Interviewer: The target is a glutaredoxin-like domain from Actinopolyspora: MSETATHEVTLLVRRDCPACDTAAAEIDGVCSEMGVSWSTSDVDADAELRAEYGDRVPVILVDGVEHGFWKVEPQRLRAALAR

The starting nanobody, numbered sequentially, is: QVQLQESGGGLVQAGGSLRLSCAASGNLSDLLLVGWYRQAPGKERELVASIILYRVTRYADSVKGRFTISRDNAKNTVYLQMNSLKPEDTAVYYCAAIPLGYFIPSNIREEDFDYWGQGTQVTVSS

The two are predicted to dock like this:
């Protein structure tokens, strides 16, 4: 039985971003395993996202709060999603 | 604003292979997700493969291990390599895409796709 509460993971991405591709693959793996929904948002399509996050894409948000950037740390993400 | 055109369909014997191509009129890097749907006579349209960005791929169980989706941004094209074809794979195959923007990969639905090709017929004879 999954112990996870309802969580959302958001990956902020940009066009032509190899690091975003790597992060997306790792998030898909963790979220699939844990039955957690995830989404993507184009950081450049929103002026506030670009201002806040544009210099450190890809950014990982958990429940709207910055969890990490550049690289996914799977064990740390699993721990956040397990609470 | 993006137009998709499939090619590579045709008649093939069971056990054979085909490679479908989906050429985009716009810049493929403007697309977050490209998928291949198929619709056999009397059946509902089925998502058989999708690719998010460059390598996050998903497959329907019925094609897993036999079909491979890939994208080549230099050629502005997404491919579906179909191996070990079966008569059950007979269908019209459609390329479809979701633009870069907001998207929920954990819940892909047919209505989430903004762009559709015209379809290409694949017929697998026994």
């Amino acid at each position: 039985m999954s112990e996870t509460a309802t969580h959302e993971v958001t990956l902020l991405v940009r066009r032509d971003c190899p690091a975003c591709d790597t992060a997306a693959a790792e998030i898909d793996g963790v979220c699939s395993e844990m039955g957690v929904s995830w989404s993507t948002s184009d950081v450049d399509a929103d002026a506030e996202l670009r201002a806040e996050y544009g210099d450190r894409v890809p950014v990982i948000l958990v429940d709207g709060v910055e969890h990490g950037f550049w690289k996914v740390e799977p064990q740390r993400l699993r721990a956040a999603l397990a609470r | 604003q993006v137009q998709l055109q499939e090619s590579g369909g045709g008649l093939v014997q069971a056990g054979g292979s085909l490679r479908l191509s989906c050429a985009a009129s716009g810049n493929l890097s403007d697309l977050l997700l490209v998928g291949w749907y198929r619709q056999a006579p009397g059946k509902e349209r089925e998502l058989v493969a999708s690719i998010i960005l460059y390598r996050v791929t998903r497959y329907a169980d019925s094609v897993k291990g036999r079909f491979t989706i890939s994208r080549d941004n230099a050629k502005n094209t997404v491919y579906l390599q179909m191996n070990s074809l079966k008569p059950e794979d007979t269908a019209v195959y459609y390329c479809a895409a979701i633009p870069l923007g907001y998207f929920i990969p954990s819940n892909i639905r047919e209505e989430d796709f903004d762009y559709w090709g015209q379809g290409t017929q694949v017929t697998v004879s026994s």

Designer: Every structure and binding effect here comes from computational prediction, not laboratory measurement.

Interviewer: The first mutant is Y54N/R58I/Y102H/P105F. Binder Tyr54 touches target Asp21, Arg58 pairs with target Asp28, Tyr102 meets target Ser39, and Pro105 covers target Trp38 through Thr40. True or false: binding changes very little.

Designer: False; predicted binding deteriorates, so the parent stays. Binder Asn54, His102 and Phe105 gain hydrogen bonds, but Ile58 loses the salt bridge. That loss may outweigh the gains, though no substitution is isolated.

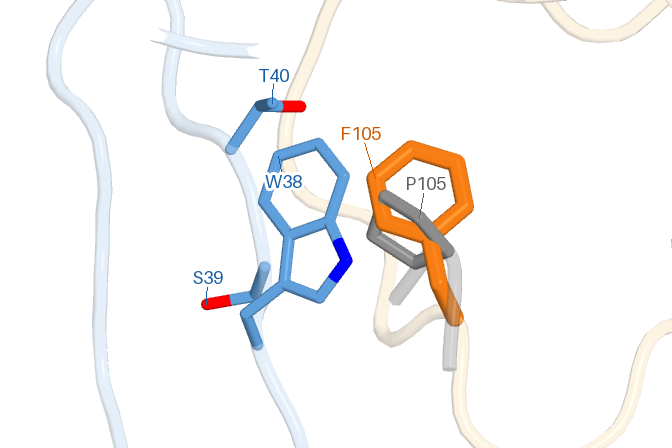
P105F beside target Trp38, Ser39 and Thr40, with the old side chain gray, the new orange and target residues blue. Each close-up shows one of several predicted models, with close polar atoms joined by dashes; the description keeps to bonds found in a majority of the models.

Interviewer: Suppose someone swaps in D30G/L100I/Y102I/F103L. The old residues contact, respectively, target Arg15, Arg15 and Asp42, Ser39, and Thr40. An upgrade?

Designer: No, a large predicted downgrade. The salt bridge to target Arg15 disappears and the pose shifts, bringing binder Ile100 onto target Ser41 and binder Leu103 onto target Ser37 and Trp38. CDR3 seems to slip along the target strand.

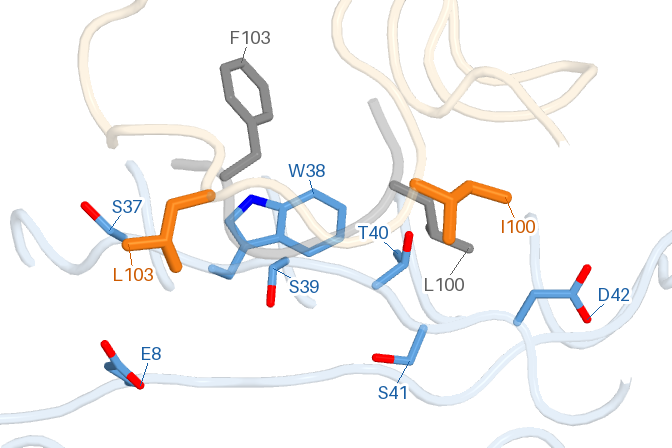
L100I and F103L near target Glu8 and Ser37 through Asp42, with the parent overlaid on the new pose.

Interviewer: Does binding survive I52L/Y54R/F103Y/I104V intact? Both binder isoleucines only graze the target, while Tyr54 contacts target Asp21 and Phe103 bonds to target Thr40, backbone to backbone.

Designer: Yes, and it is predicted to improve, making this the parent. Binder Leu52 reaches target Trp38, Arg54 pairs with target Asp16, Tyr103 adds packing against target Ser39, and Val104 makes a backbone bond with target Thr40. Together these apparently outweigh binder Arg55 losing its salt bridge to target Asp21.

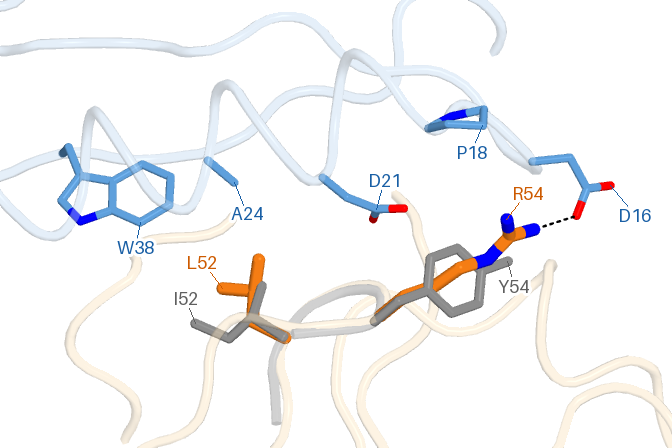
Y54R and I52L with target Asp16, Asp21 and Trp38.

Interviewer: Binder Ser29 now hydrogen-bonds to target Asp16, Asp30 pairs with target Arg15, Leu53 rests on target Cys20 and Asp21, and Tyr103 meets target Ser39 and Thr40. True or false: S29A/D30S/L53I/Y103H changes little.

Designer: False; modelled binding deteriorates sharply. Both CDR1 interactions fade, binder Ile53 loses target Cys20, and binder His103 bonds to target Ser39 instead of Thr40. Any of these could contribute.

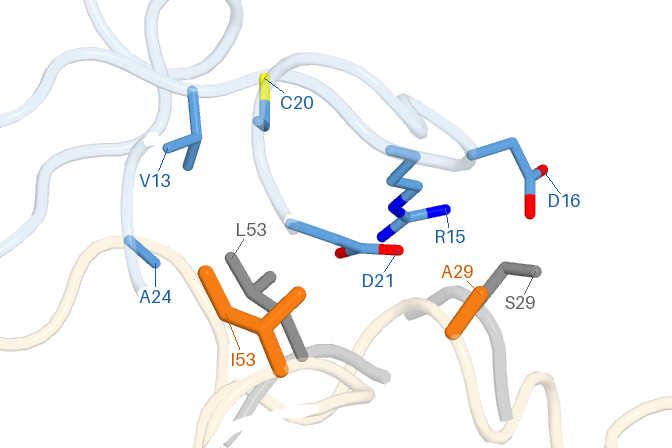
L53I and S29A with target Arg15, Asp16, Cys20 and Asp21.

Interviewer: Binder Gly101 shares a backbone hydrogen bond with target Asp42. Would G101Y be an upgrade?

Designer: No, a large computed downgrade. The bond goes, and tyrosine only skims target Thr40 through Asp42. Glycine probably permits a close approach that a bulky residue prevents.

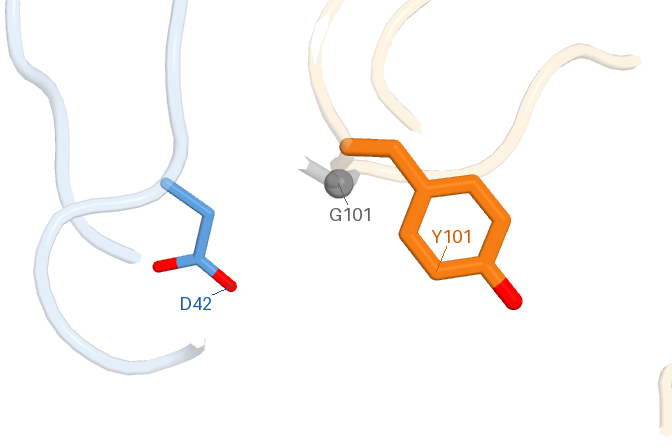
G101Y beside target Asp42.

Interviewer: Does binding survive Y103V intact, replacing the ring beside target Ser39 and Thr40?

Designer: No, it weakens in the prediction. Valine hardly reaches the target, and the backbone bond to target Thr40 is lost. A large ring may help seat this stretch of CDR3.

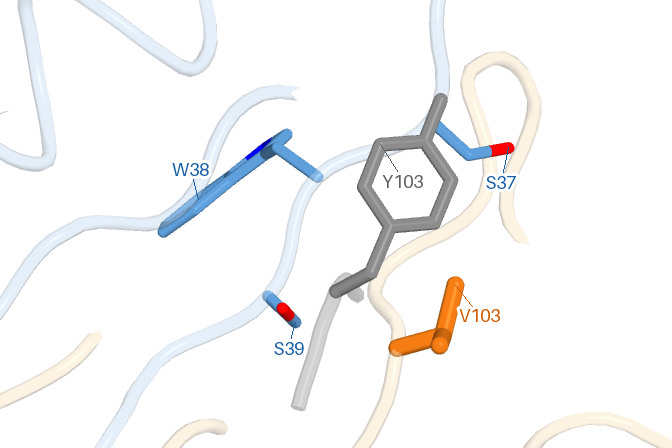
Y103V near target Ser37, Trp38 and Ser39, with the parent overlaid on the new pose.

Interviewer: In CDR1, Leu32 leans against target Thr40. True or false: L32Y makes little difference.

Designer: False; predicted binding falls steeply. Tyrosine keeps that contact, while binder Arg54 loses a backbone hydrogen bond to target Asp21. Crowding is possible, but the contacts don't explain so large a drop.

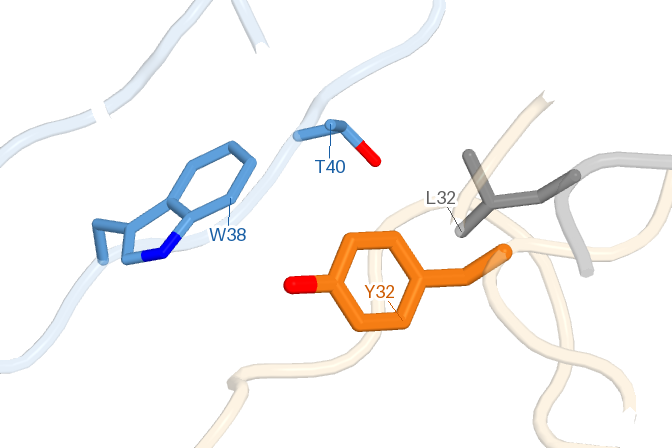
L32Y with target Trp38 and Thr40.

Interviewer: Suppose someone introduces S29T/L100H/Y102H/Y103K. Binder Ser29 contacts target Asp16, Leu100 covers target Arg15 and Asp42, Tyr102 now meets target Asp46 and Leu49, and Tyr103 touches target Ser39 and Thr40. An upgrade?

Designer: No, a predicted downgrade. Binder His100 bonds to target Thr40 and binder Lys103 pairs with target Glu8, but the old contacts fade. The new polar links seem insufficient compensation.

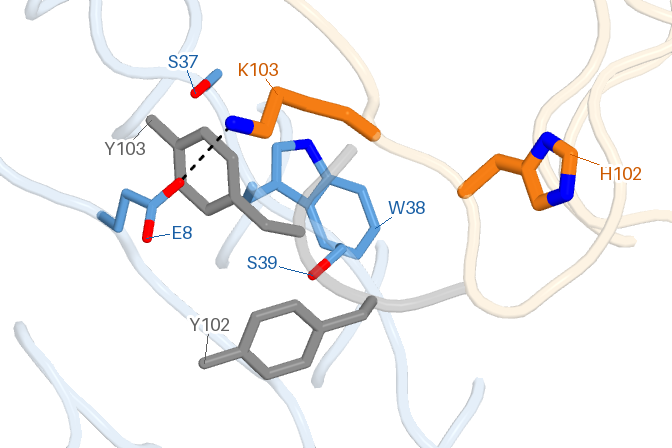
Y103K and Y102H near target Glu8 and Ser37 through Ser39, with the parent overlaid on the new pose.

Interviewer: Does binding survive L53I alone? That CDR2 leucine sits against target Cys20 and Asp21.

Designer: No, computed binding weakens greatly, and no reliable pose emerges. Isoleucine branches nearer the backbone, which may fit poorly against the helix, although the earlier mutant containing it does dock.

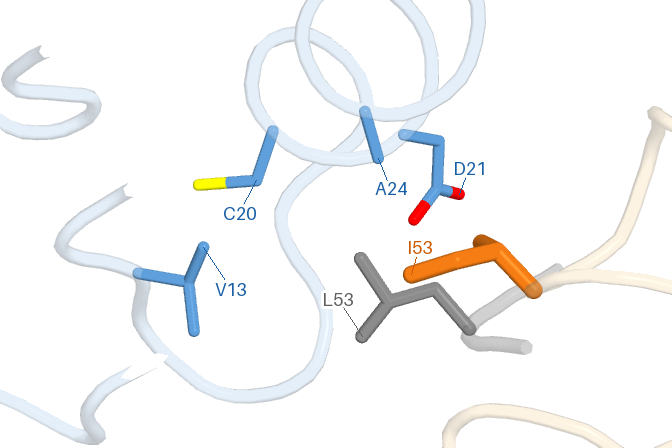
L53I with target Val13, Cys20, Asp21 and Ala24.

Interviewer: True or false: S29D, replacing the serine hydrogen-bonded to target Asp16, changes binding very little.

Designer: False; it is predicted to deteriorate badly. Two negative side chains now sit close together, so repulsion probably replaces the hydrogen bond.

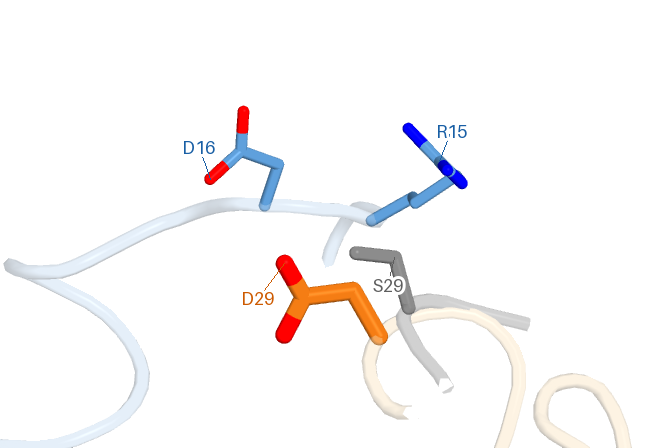
S29D with target Arg15 and Asp16.

Interviewer: Would S29D/L32F/R54Y/R55L be an upgrade? Binder Ser29 and Arg54 engage target Asp16, both arginines touch target Asp21, and binder Leu32 meets target Thr40.

Designer: No, a large modelled downgrade, with placement too uncertain to read contacts. S29D is damaging alone and might suffice, so the other substitutions can't be judged.

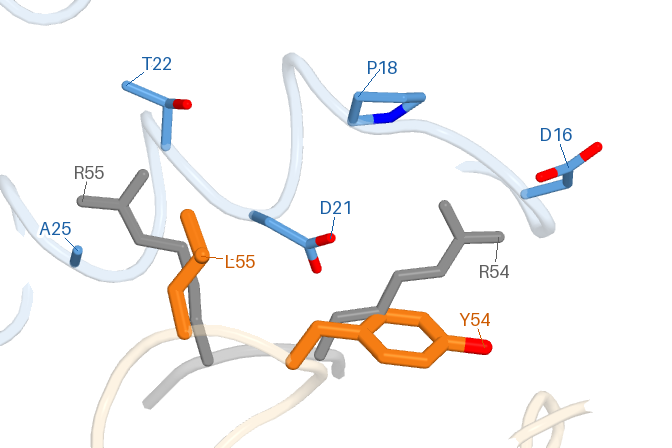
R54Y and R55L with target Asp16, Asp21 and Thr22.

Interviewer: Binder Tyr102 lies against target Asp46 and Leu49. Does binding survive Y102F intact?

Designer: Yes, intact: the prediction is about level, and the parent keeps tyrosine. Phenylalanine instead makes a backbone hydrogen bond to target Ser41, and the hydroxyl appears dispensable.

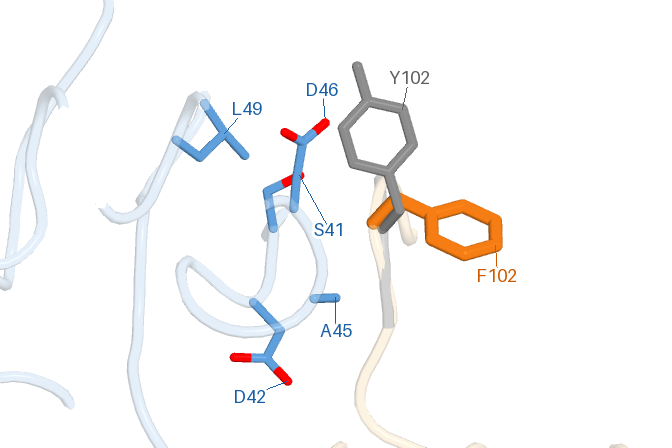
Y102F with target Ser41, Asp46 and Leu49.

Interviewer: Consider L53G/T57I/Y102K/Y103F. Binder Thr57 has no lasting contact, Leu53 meets target Cys20 and Asp21, and the tyrosines cover target Asp46, Leu49, Ser39 and Thr40. True or false: little changes.

Designer: False; expected binding is far weaker, with no dependable pose. Removing the binder's Leu53 side chain is a plausible cause, but the simultaneous changes leave that open.

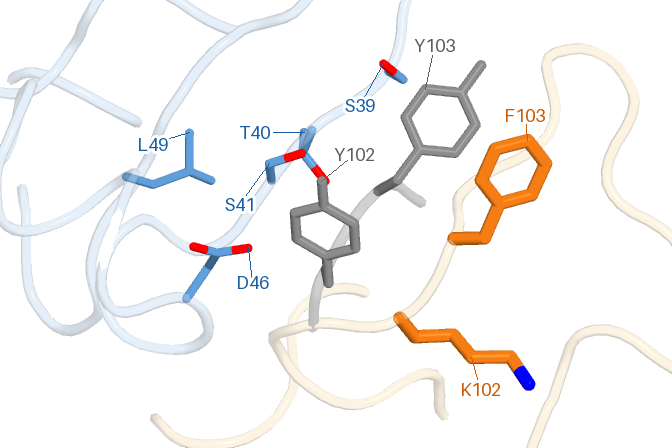
Y103F and Y102K near target Ser39, Thr40, Asp46 and Leu49, with the mutant overlaid on the parent's pose.

Interviewer: Suppose someone makes only Y103F, restoring the original residue where tyrosine contacts target Ser39 and Thr40. An upgrade?

Designer: Yes, a predicted upgrade, and the new parent. Phenylalanine keeps the backbone bond to target Thr40 and adds another, although binder Leu52 leaves target Trp38. Dropping the hydroxyl may let the backbone settle better. It also suggests the earlier gain comes despite F103Y.

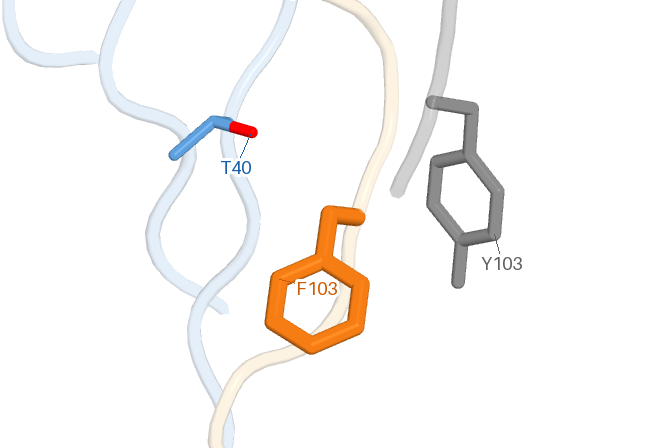
Y103F beside target Thr40, with the previous parent overlaid on the new pose.

Interviewer: In this parent, Arg55 rests on target Asp21 and hydrogen-bonds to target Thr22. Does binding survive R55Y intact?

Designer: Yes, and modelled binding improves, so this becomes the parent. Tyrosine keeps the packing but loses the hydrogen bond. A ring may suit the helix surface, though the contacts don't account for the gain.

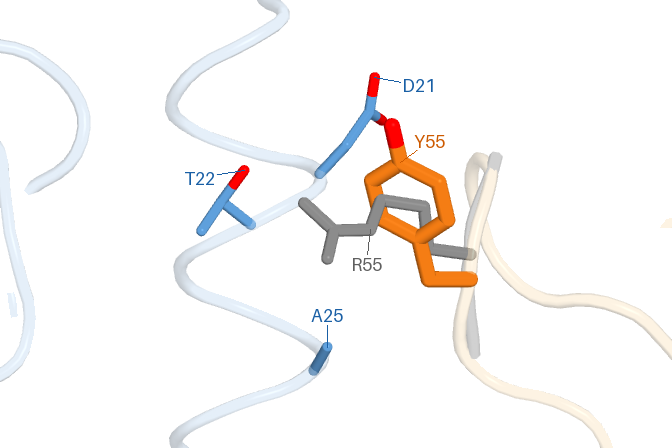
R55Y with target Asp21, Thr22 and Ala25.

Interviewer: Binder Val56 nestles against target Ala24, Ala25 and Asp28. True or false: V56D hardly matters.

Designer: False; predicted binding deteriorates severely, leaving no trustworthy pose. Aspartate would put a charge against two nonpolar alanines and beside another acid, probably a double penalty.

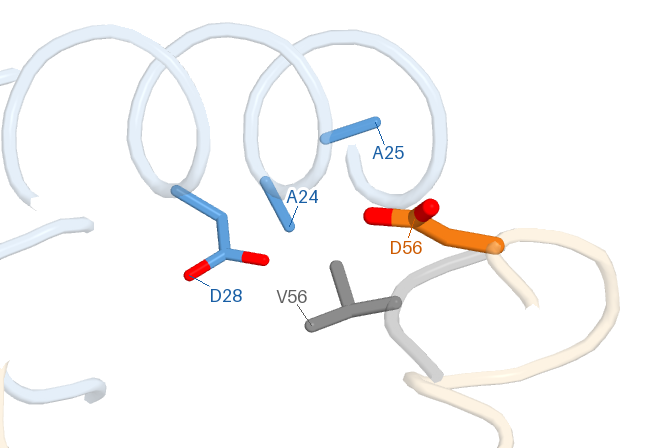
V56D with target Ala24, Ala25 and Asp28.

Interviewer: Which design comes out best?

Designer: The one carrying I52L/Y54R/R55Y/I104V, predicted to bind far better than the start, with a confidently modelled interface: QVQLQESGGGLVQAGGSLRLSCAASGNLSDLLLVGWYRQAPGKERELVASILLRYVTRYADSVKGRFTISRDNAKNTVYLQMNSLKPEDTAVYYCAAIPLGYFVPSNIREEDFDYWGQGTQVTVSS

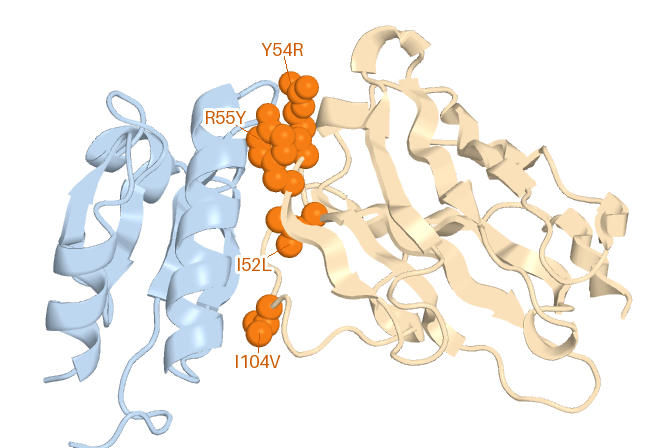
The final complex, with the target pale blue, the binder pale orange and side chains differing from the start as orange spheres.

Interviewer: What does this target want from a binder?

Designer: The predictions favor three areas of contact. At the target's Arg15 and Asp16 loop, they favor complementary polar partners: binder Asp30 for the salt bridge and Ser29 for the hydrogen bond.

Along the target helix, they favor nonpolar Leu53 and Val56 in the binder, with Arg54 and Tyr55 against target Asp21 and Arg58 paired with target Asp28. Support for binder Asp30, Arg54 and Arg58 comes only from contacts and combined substitutions.

Along the target strand, they favor backbone bonds to target Thr40 from a tiny Gly101 and an aromatic Phe103, supported by packing from binder Leu32, Leu100 and Pro105. Binder position 102 accepts tyrosine or phenylalanine.

They disfavor acids at binder positions 29 and 56, tyrosine's bulk at 32 and 101, isoleucine at 53 and valine at 103.